Designing a minibinder against ribosomal protein uS8

The target was bacterial uS8, an RNA-binding protein of the small ribosomal subunit. The site was a patchwork of helices, loops and strands, with several tyrosines set among charged side chains.

Target sequence: MIIDPIGDLLTRVRNAYLSRKIEVKVPYSKIKEDISKILKKNKYISDFEVVDEGNNKKSILLKLNDVRVTKYIPTLTRISKPGQRIYVGARDIKKSRNGHGIYIISTPKGVITGYEARSLNVGGELLCEVY

Starting binder, 86 residues: PSPLARALRDLIEALEEGRDPRDARDRFLRAKDAHVREYGDELADIHDYGAGQFNVVKRLGRDPEPEQRAYVRDHARELLAEVEAQ

Modelled complex:
Amino acid sequence: MIIDPIGDLLTRVRNAYLSRKIEVKVPYSKIKEDISKILKKNKYISDFEVVDEGNNKKSILLKLNDVRVTKYIPTLTRISKPGQRIYVGARDIKKSRNGHGIYIISTPKGVITGYEARSLNVGGELLCEVY
Amino acid sequence: PSPLARALRDLIEALEEGRDPRDARDRFLRAKDAHVREYGDELADIHDYGAGQFNVVKRLGRDPEPEQRAYVRDHARELLAEVEAQ
């Protein structure tokens, strides 16, 4: 069975927020770690850490914002999917929600936000939007 | 100081003093929008740094709970430091 690890990450974060959980654990991958860094930097989550599970297996423990304090649950939308990849050029990257959200893009310079990609003049695969 | 820095200072002050933050909230939201428009293709560090915080600020009411005041104040201070370092 083919699994969409980015979609799985976004779904688990969304479900954890809707259930008012303070954290959620997902299986490790580099792409998920890179996305988690962006989510933390942009305050969509409070923190994350990579947890060694033994037997060469790792997990990412994402620490969520306290919705009671923030009064806000992020929306996390998968854009590019294994069955339908979406690519954008640097000049075609648009503002998420008129600047109130972010796009996350996989580029030759790494996994970065849409604004970073425009600033570096690189395009890539449009992974998701968070707002 | 820049319009964005002034708006952040005003927001922080209102939150610290226990005042109704809605006027400072609105000035910050407008200053952020103007900053994003002004910097266009060159703005990545400021725009992205505050994106999630922006959605929390939008939801500030007349009398936010102390925990929400502290949360927004602390993150506004972080953003202000980044803006002033530019």
């Amino acid at each position: 069975m083919i699994i969409d690890p980015i979609g799985d990450l976004l779904t688990r974060v969304r479900n954890a927020y809707l259930s008012r959980k303070i954290e959620v654990k997902v299986p490790y991958s580099k792409i998920k770690e890179d996305i988690s860094k962006i989510l933390k930097k942009n305050k969509y989550i409070s923190d994350f850490e990579v947890v060694d599970e033994g037997n060469n297996k790792k997990s990412i423990l994402l620490k969520l914002n306290d919705v009671r304090v923030t009064k806000y649950i992020p929306t996390l939308t998968r854009i590019s999917k294994p069955g339908q990849r979406i690519y954008v050029g640097a000049r075609d990257i648009k503002k998420s929600r008129n600047g109130h959200g972010i796009y996350i893009i996989s580029t030759p310079k790494g996994v970065i936000t849409g604004y970073e990609a425009r600033s570096l003049n690189v395009g890539g695969e449009l992974l998701c939007e968070v707002y | 100081p820049s319009p964005l820095a002034r708006a952040l200072r005003d927001l922080i002050e209102a939150l610290e003093e226990g005042r109704d933050p809605r006027d400072a909230r609105d000035r910050f939201l407008r200053a952020k929008d103007a900053h994003v428009r002004e910097y266009g293709d060159e703005l990545a560090d400021i725009h992205d740094y505050g994106a999630g915080q922006f959605n929390v600020v939008k939801r500030l009411g007349r009398d936010p709970e102390p925990e929400q005041r502290a949360y927004v104040r602390d993150h506004a201070r972080e953003l202000l430091a980044e803006v002033e370092a530019q």

Binder helix 3 lay across target Tyr44, Tyr72, His100 and Thr113, while helix 2 reached target Lys95 and helix 4 met target Lys43, Val69 and Thr70. All structures and binding effects here were computed, and none was measured. Each step edited the template, meaning the best design up to that point.

1. Gln53Arg replaced a helix 3 glutamine that only grazed target Asn42 and Lys43. For predicted binding, the result was about on par with the template, and the edit was dropped. The arginine packed against target Lys43, but the meeting of two positive charges may have cancelled any benefit.

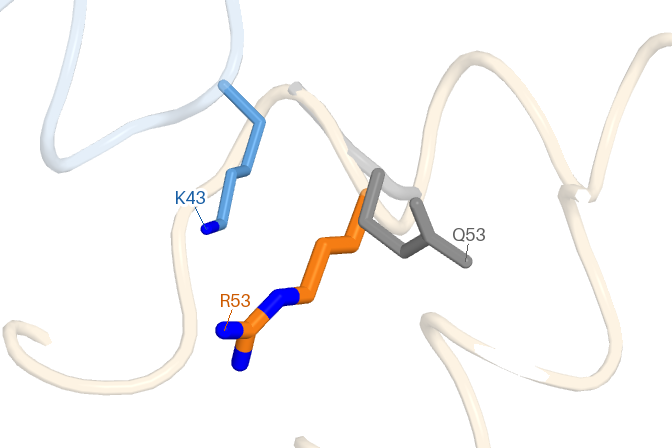
Gln53Arg beside target Lys43, with the old side chain in gray, the new one in orange and target residues in blue. In every panel, a dashed line is a polar contact in that particular model; the text goes by what most predictions agree on, which may be fewer bonds.

2. Asp41Glu lengthened a loop residue that brushed target Ser119. With this edit, the complex was expected to be about as stable as before, so the template stood. The glutamate reached target Tyr115 and formed a salt bridge with target Arg118, perhaps too exposed to water to add much.

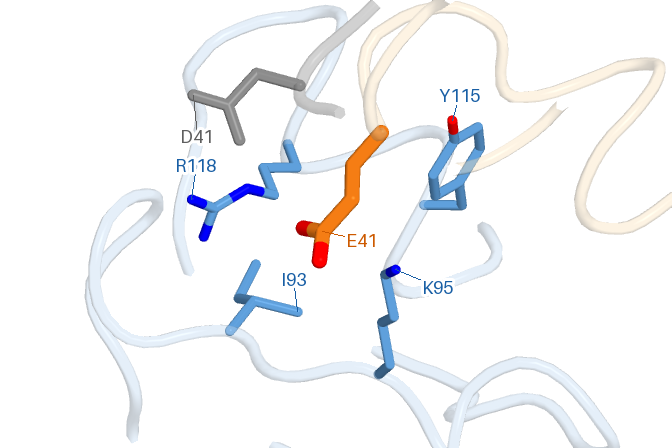
Asp41Glu with target Lys95, Tyr115 and Arg118.

3. Gly52Phe added a ring to helix 3, where glycine had made a backbone hydrogen bond with target Asn42. In silico, affinity rose sharply, and this design became the template. The phenylalanine settled against target Lys43, Tyr44 and Tyr72, probably burying nonpolar surface that glycine had left uncovered.

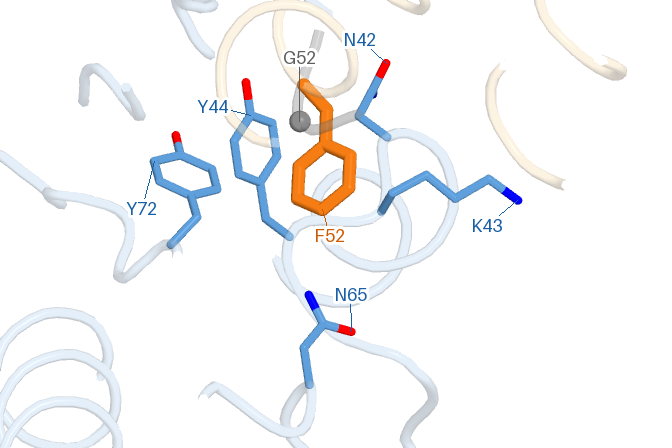
Gly52Phe with target Asn42, Lys43, Tyr44 and Tyr72.

4. Leu43Phe + Phe52Asp + Asn55Leu + Glu78Asp ran from the loop to helix 4. Binder Leu43 had skimmed target Tyr115, and Phe52 had held its new contacts. Binder Asn55 had touched target Tyr72 and hydrogen-bonded to the target His100 backbone, while binder Glu78 had paired with target Lys43. Predicted binding was far inferior to the template's, and the set was discarded. No reliable pose emerged, so contacts could not explain the loss, though a charge on the nonpolar patch and the removal of a hydrogen-bonding side chain were plausible causes.

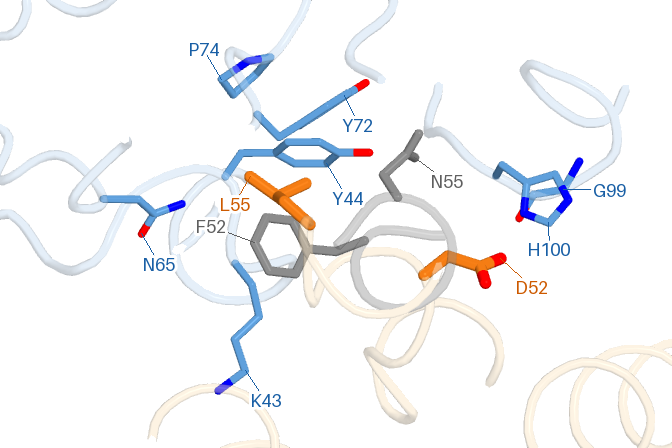
Phe52Asp + Asn55Leu with target Lys43, Tyr44, Tyr72 and His100.

5. Lys32Arg + Tyr49Arg + Phe54Tyr + Asn55His altered helices 2 and 3. In the binder, Lys32 had bonded to the target Gly99 backbone, Tyr49 had grazed target Asn42, Phe54 had leaned on target His100, and Asn55 had linked target Tyr72 and His100. The modelled complex was more stable, and all four edits were carried forward. Binder Arg32, Tyr54 and His55 preserved the earlier contacts, His55 also reached target Tyr131, and Arg49 bonded to the target Lys41 backbone. The additions may have helped, but no single edit could be credited.

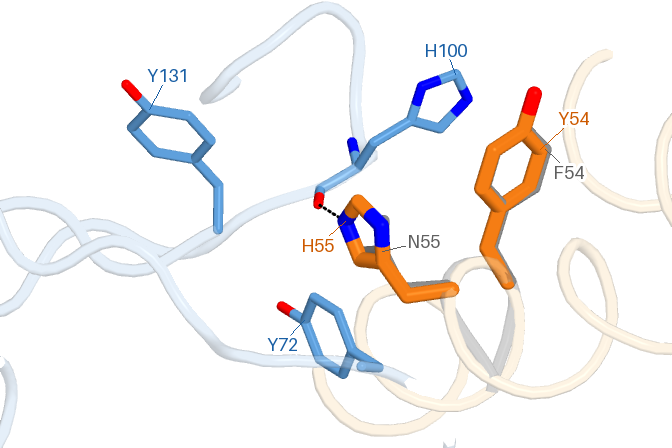
Asn55His + Phe54Tyr with target Tyr72, His100 and Tyr131.

6. Phe52Pro exchanged the aromatic ring lying against target Lys43, Tyr44 and Tyr72 for a small aliphatic one. Computed affinity hardly moved, and phenylalanine stayed. Proline still covered target Lys43 and Tyr44, suggesting that nonpolar contact there mattered more than aromaticity.

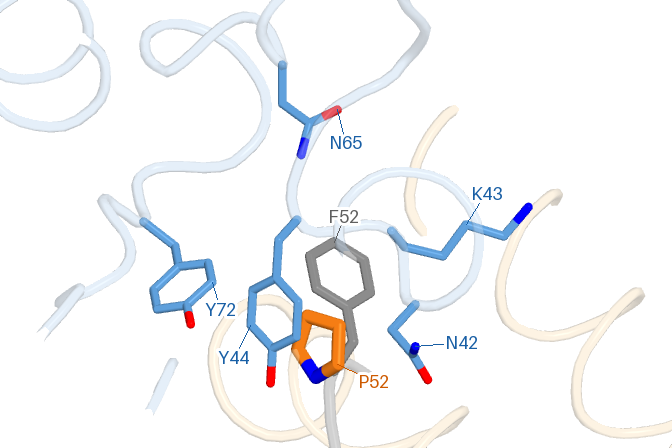
Phe52Pro with target Lys43, Tyr44 and Tyr72.

7. Phe52Gly removed the side chain from that same patch. The binder was predicted to be far inferior to the template, which was retained. Glycine scarcely reached target Tyr44 and Tyr72, supporting the idea that this surface needed covering.

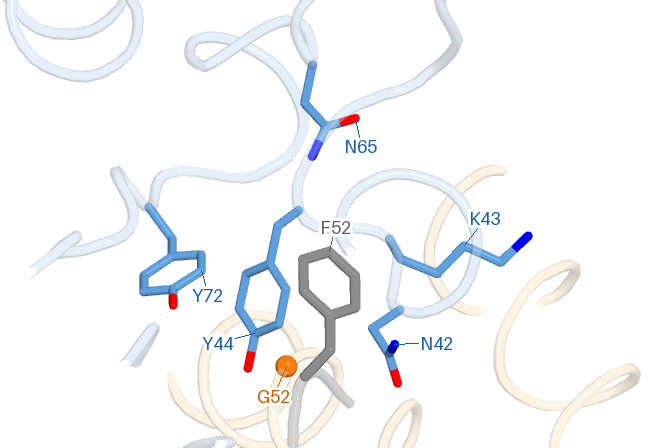
Phe52Gly with target Lys43, Tyr44 and Tyr72.

8. Val56Thr put a hydroxyl on a helix 3 residue that rested against target Tyr72. The complex was expected to remain about as stable, and valine was kept. Threonine touched target Thr70 and Tyr72 only lightly, and binder His55 lost target Tyr131, both at little apparent cost. A valine-like shape may have been enough.

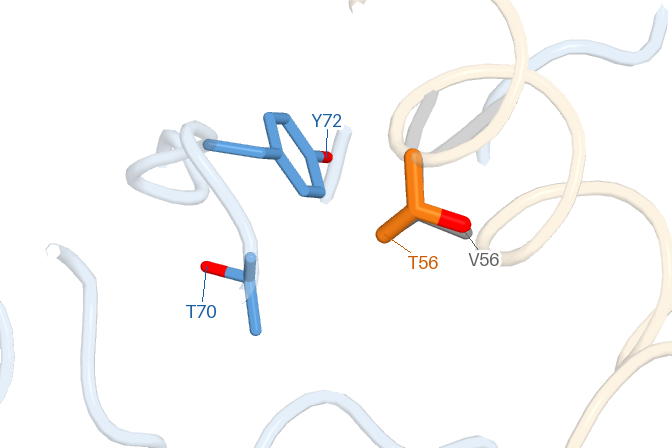
Val56Thr with target Thr70 and Tyr72.

9. Val56Asn gave the same neighbour of target Tyr72 an amide. In silico, affinity fell, and the edit was rejected. Asparagine merely brushed target Thr70. Because threonine had also loosened the packing, the difference probably lay in asparagine's greater polarity or its lack of valine's branched shape.

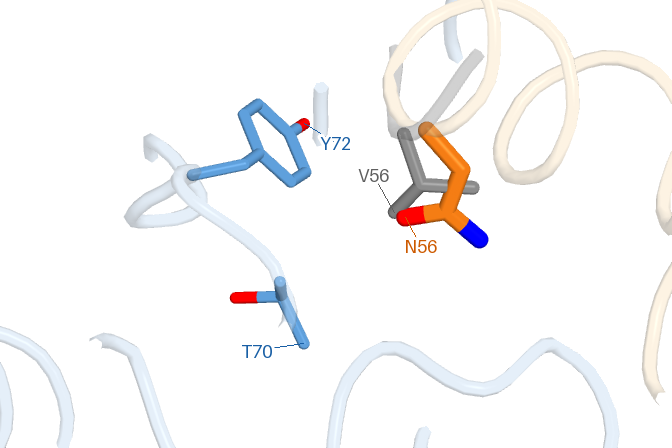
Val56Asn with target Thr70 and Tyr72.

10. His55Leu replaced the ring that lay against target Tyr72 and Tyr131 and bonded to the target His100 backbone. Predicted binding was far below that of the template, so histidine remained. The binder shifted on the target, leaving leucine against target Thr70. Leucine's side chain cannot form hydrogen bonds, which suggested that the lost bond had helped fix the pose.

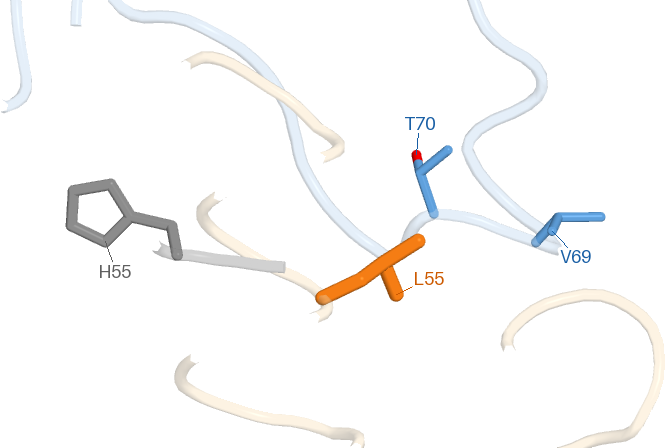
His55Leu with target Val69 and Thr70, the old binder superimposed on the new pose.

11. Asp41Asn + Ala44Val + Arg49Tyr + Ala51Ile changed the loop and early helix 3. Binder Asp41 had paired with target Arg118, and Arg49 had bonded to the target Lys41 backbone. Binder Ala44 had sat against target Tyr115 and Glu116, and Ala51 against target His100 and Gly101. The modelled complex was much less stable, and none of the edits was kept. The salt bridge and hydrogen bond vanished, valine made only faint contact, and isoleucine kept alanine's partners. Lost polar contacts or crowding at the former alanines could have been responsible.

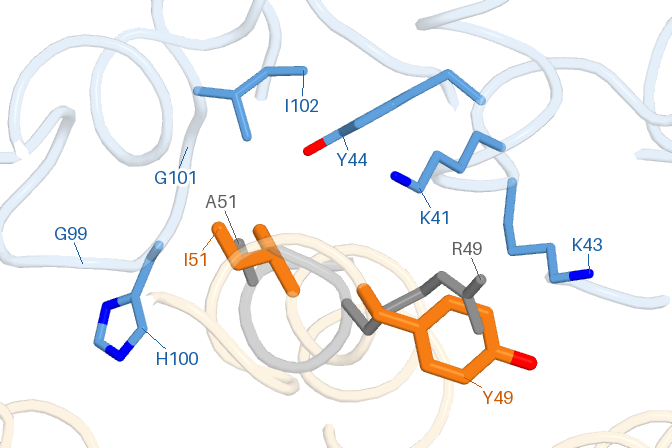
Ala51Ile + Arg49Tyr with target Lys41, Tyr44, His100 and Gly101.

12. Arg32Lys + Asp33Ala + His55Glu + Glu67Asp involved three helices. Binder Arg32, Asp33 and His55 had all hydrogen-bonded to the target loop at Gly99 and His100, while binder Glu67 had touched target Val69. Computed affinity dropped steeply, and the template stood. The new Lys32 and Asp67 preserved their contacts, but Ala33 and Glu55 made no bond to target His100. This fitted a need for a hydrogen-bond donor at binder position 55, although the step did not isolate it.

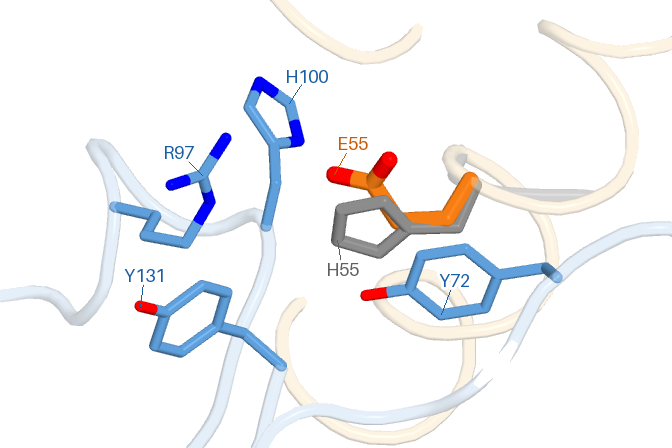
His55Glu with target Tyr72, His100 and Tyr131.

13. Arg32Tyr + His47Tyr + Phe52Pro + His55Gln replaced residues that had contacted, respectively, target Gly99, Tyr115, the Tyr44 patch and the region around His100. For predicted binding, the design was roughly level with the template and was not adopted. In the binder, Tyr32 kept the bond to target Gly99, Tyr47 moved to target Lys95, and Pro52 covered target Tyr44. Binder Gln55 retained both target Tyr72 and the bond to the His100 backbone, a likely reason it was tolerated.

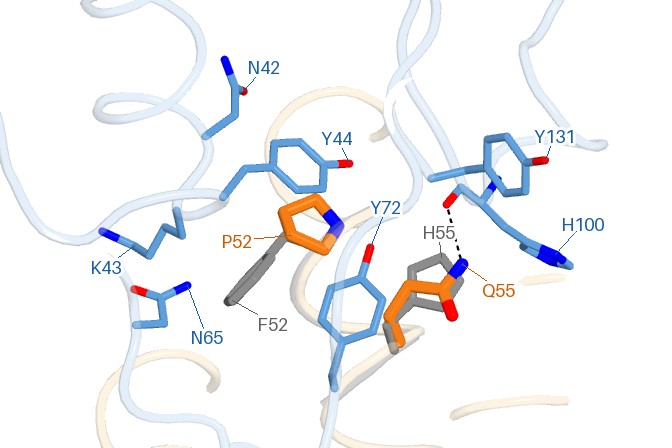
Phe52Pro + His55Gln with target Tyr44, Tyr72, His100 and Tyr131.

14. Glu65Asp shortened a loop residue in marginal contact with target Lys71. The complex was expected to be about as stable as before, and the edit was left out. Aspartate formed a salt bridge with that lysine but, as in step 2, a peripheral charge pair seemed to add little.

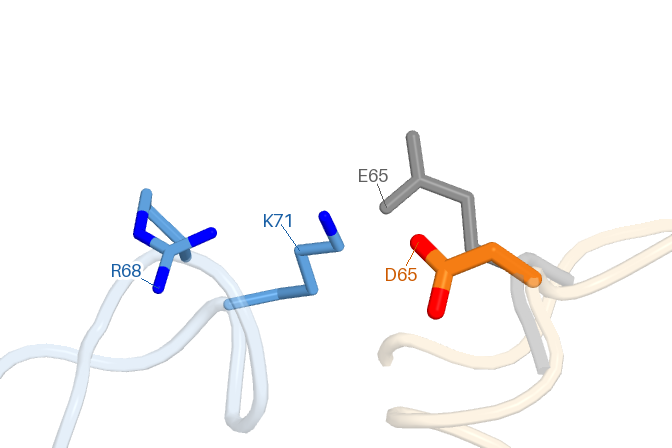
Glu65Asp with target Arg68 and Lys71.

15. Gly40Pro changed the loop before helix 3, where glycine had lightly touched target Tyr115. In silico, affinity rose, and the edit entered the template. The proline's backbone hydrogen-bonded to target Tyr115 and Arg118. Its ring probably stiffened the loop and held the carbonyl where it could accept those bonds.

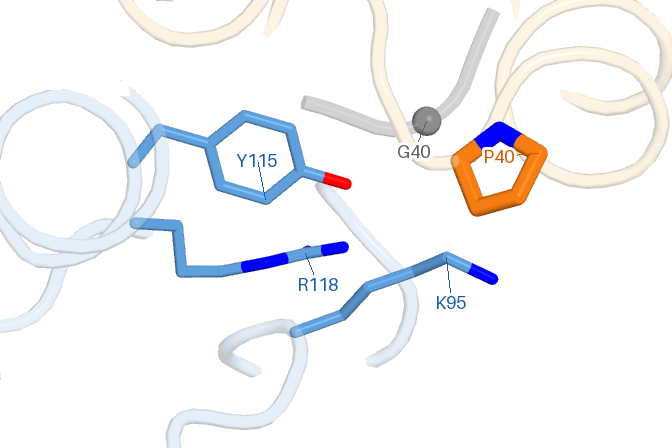
Gly40Pro with target Lys95, Tyr115 and Arg118.

16. Arg32Lys + Asp41Gln + His47Met + Phe52Gln replaced the binder's partners for target Gly99, Arg118, Tyr115 and the Tyr44 patch, respectively. Predicted binding was inferior to the template's, and the set was dropped. Binder Lys32 gained target His100, and Met47 gained target Lys95. Binder Gln41 traded its salt bridge for a backbone bond to target Tyr115, and Pro40 lost its bond to target Arg118. Binder Gln52 met target Lys43 and Tyr44 but not Tyr72. A looser hold on target Arg118 or a polar group on the patch may have outweighed the gains.

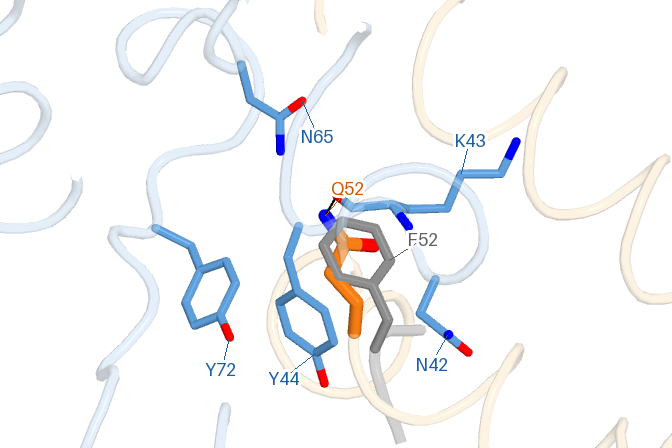
Phe52Gln with target Lys43, Tyr44 and Tyr72.

The best design was the template from step 15, carrying Lys32Arg + Gly40Pro + Tyr49Arg + Gly52Phe + Phe54Tyr + Asn55His. It was predicted to bind far better than the starting design, and its interface was modelled with confidence.

Final sequence: PSPLARALRDLIEALEEGRDPRDARDRFLRARDAHVREYPDELADIHDRGAFQYHVVKRLGRDPEPEQRAYVRDHARELLAEVEAQ

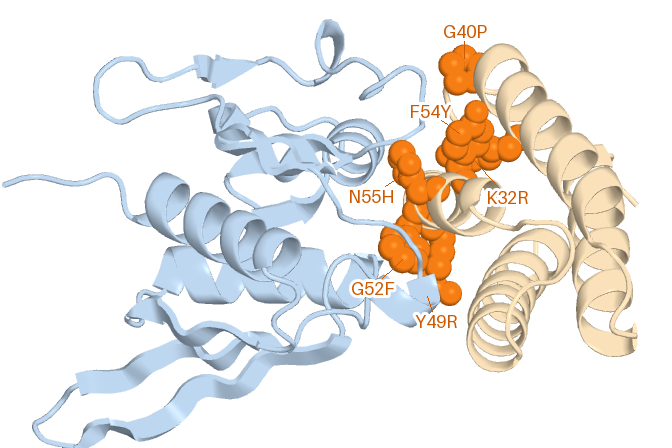
The final complex, with the target in pale blue, the binder in pale orange and side chains that differ from the start as orange spheres.

The predictions favored two anchors on binder helix 3. Position 52 needed a nonpolar side chain against target Tyr44 and its neighbours, with phenylalanine and proline serving about equally. Position 55 suited a side chain able to lie against target Tyr72 while donating a hydrogen bond to the target His100 backbone, as histidine, asparagine and glutamine did. Around these anchors, the predictions favored proline at binder position 40, beside target Tyr115 and Arg118, and valine or threonine at position 56.

The binder residues to avoid were glycine at 52, leucine at 55 and asparagine at 56. Combined edits also cast doubt on aspartate or glutamine at 52, glutamate at 55, and bulkier replacements for the alanines at 44 and 51. Extra salt bridges at the rim brought no clear predicted gain.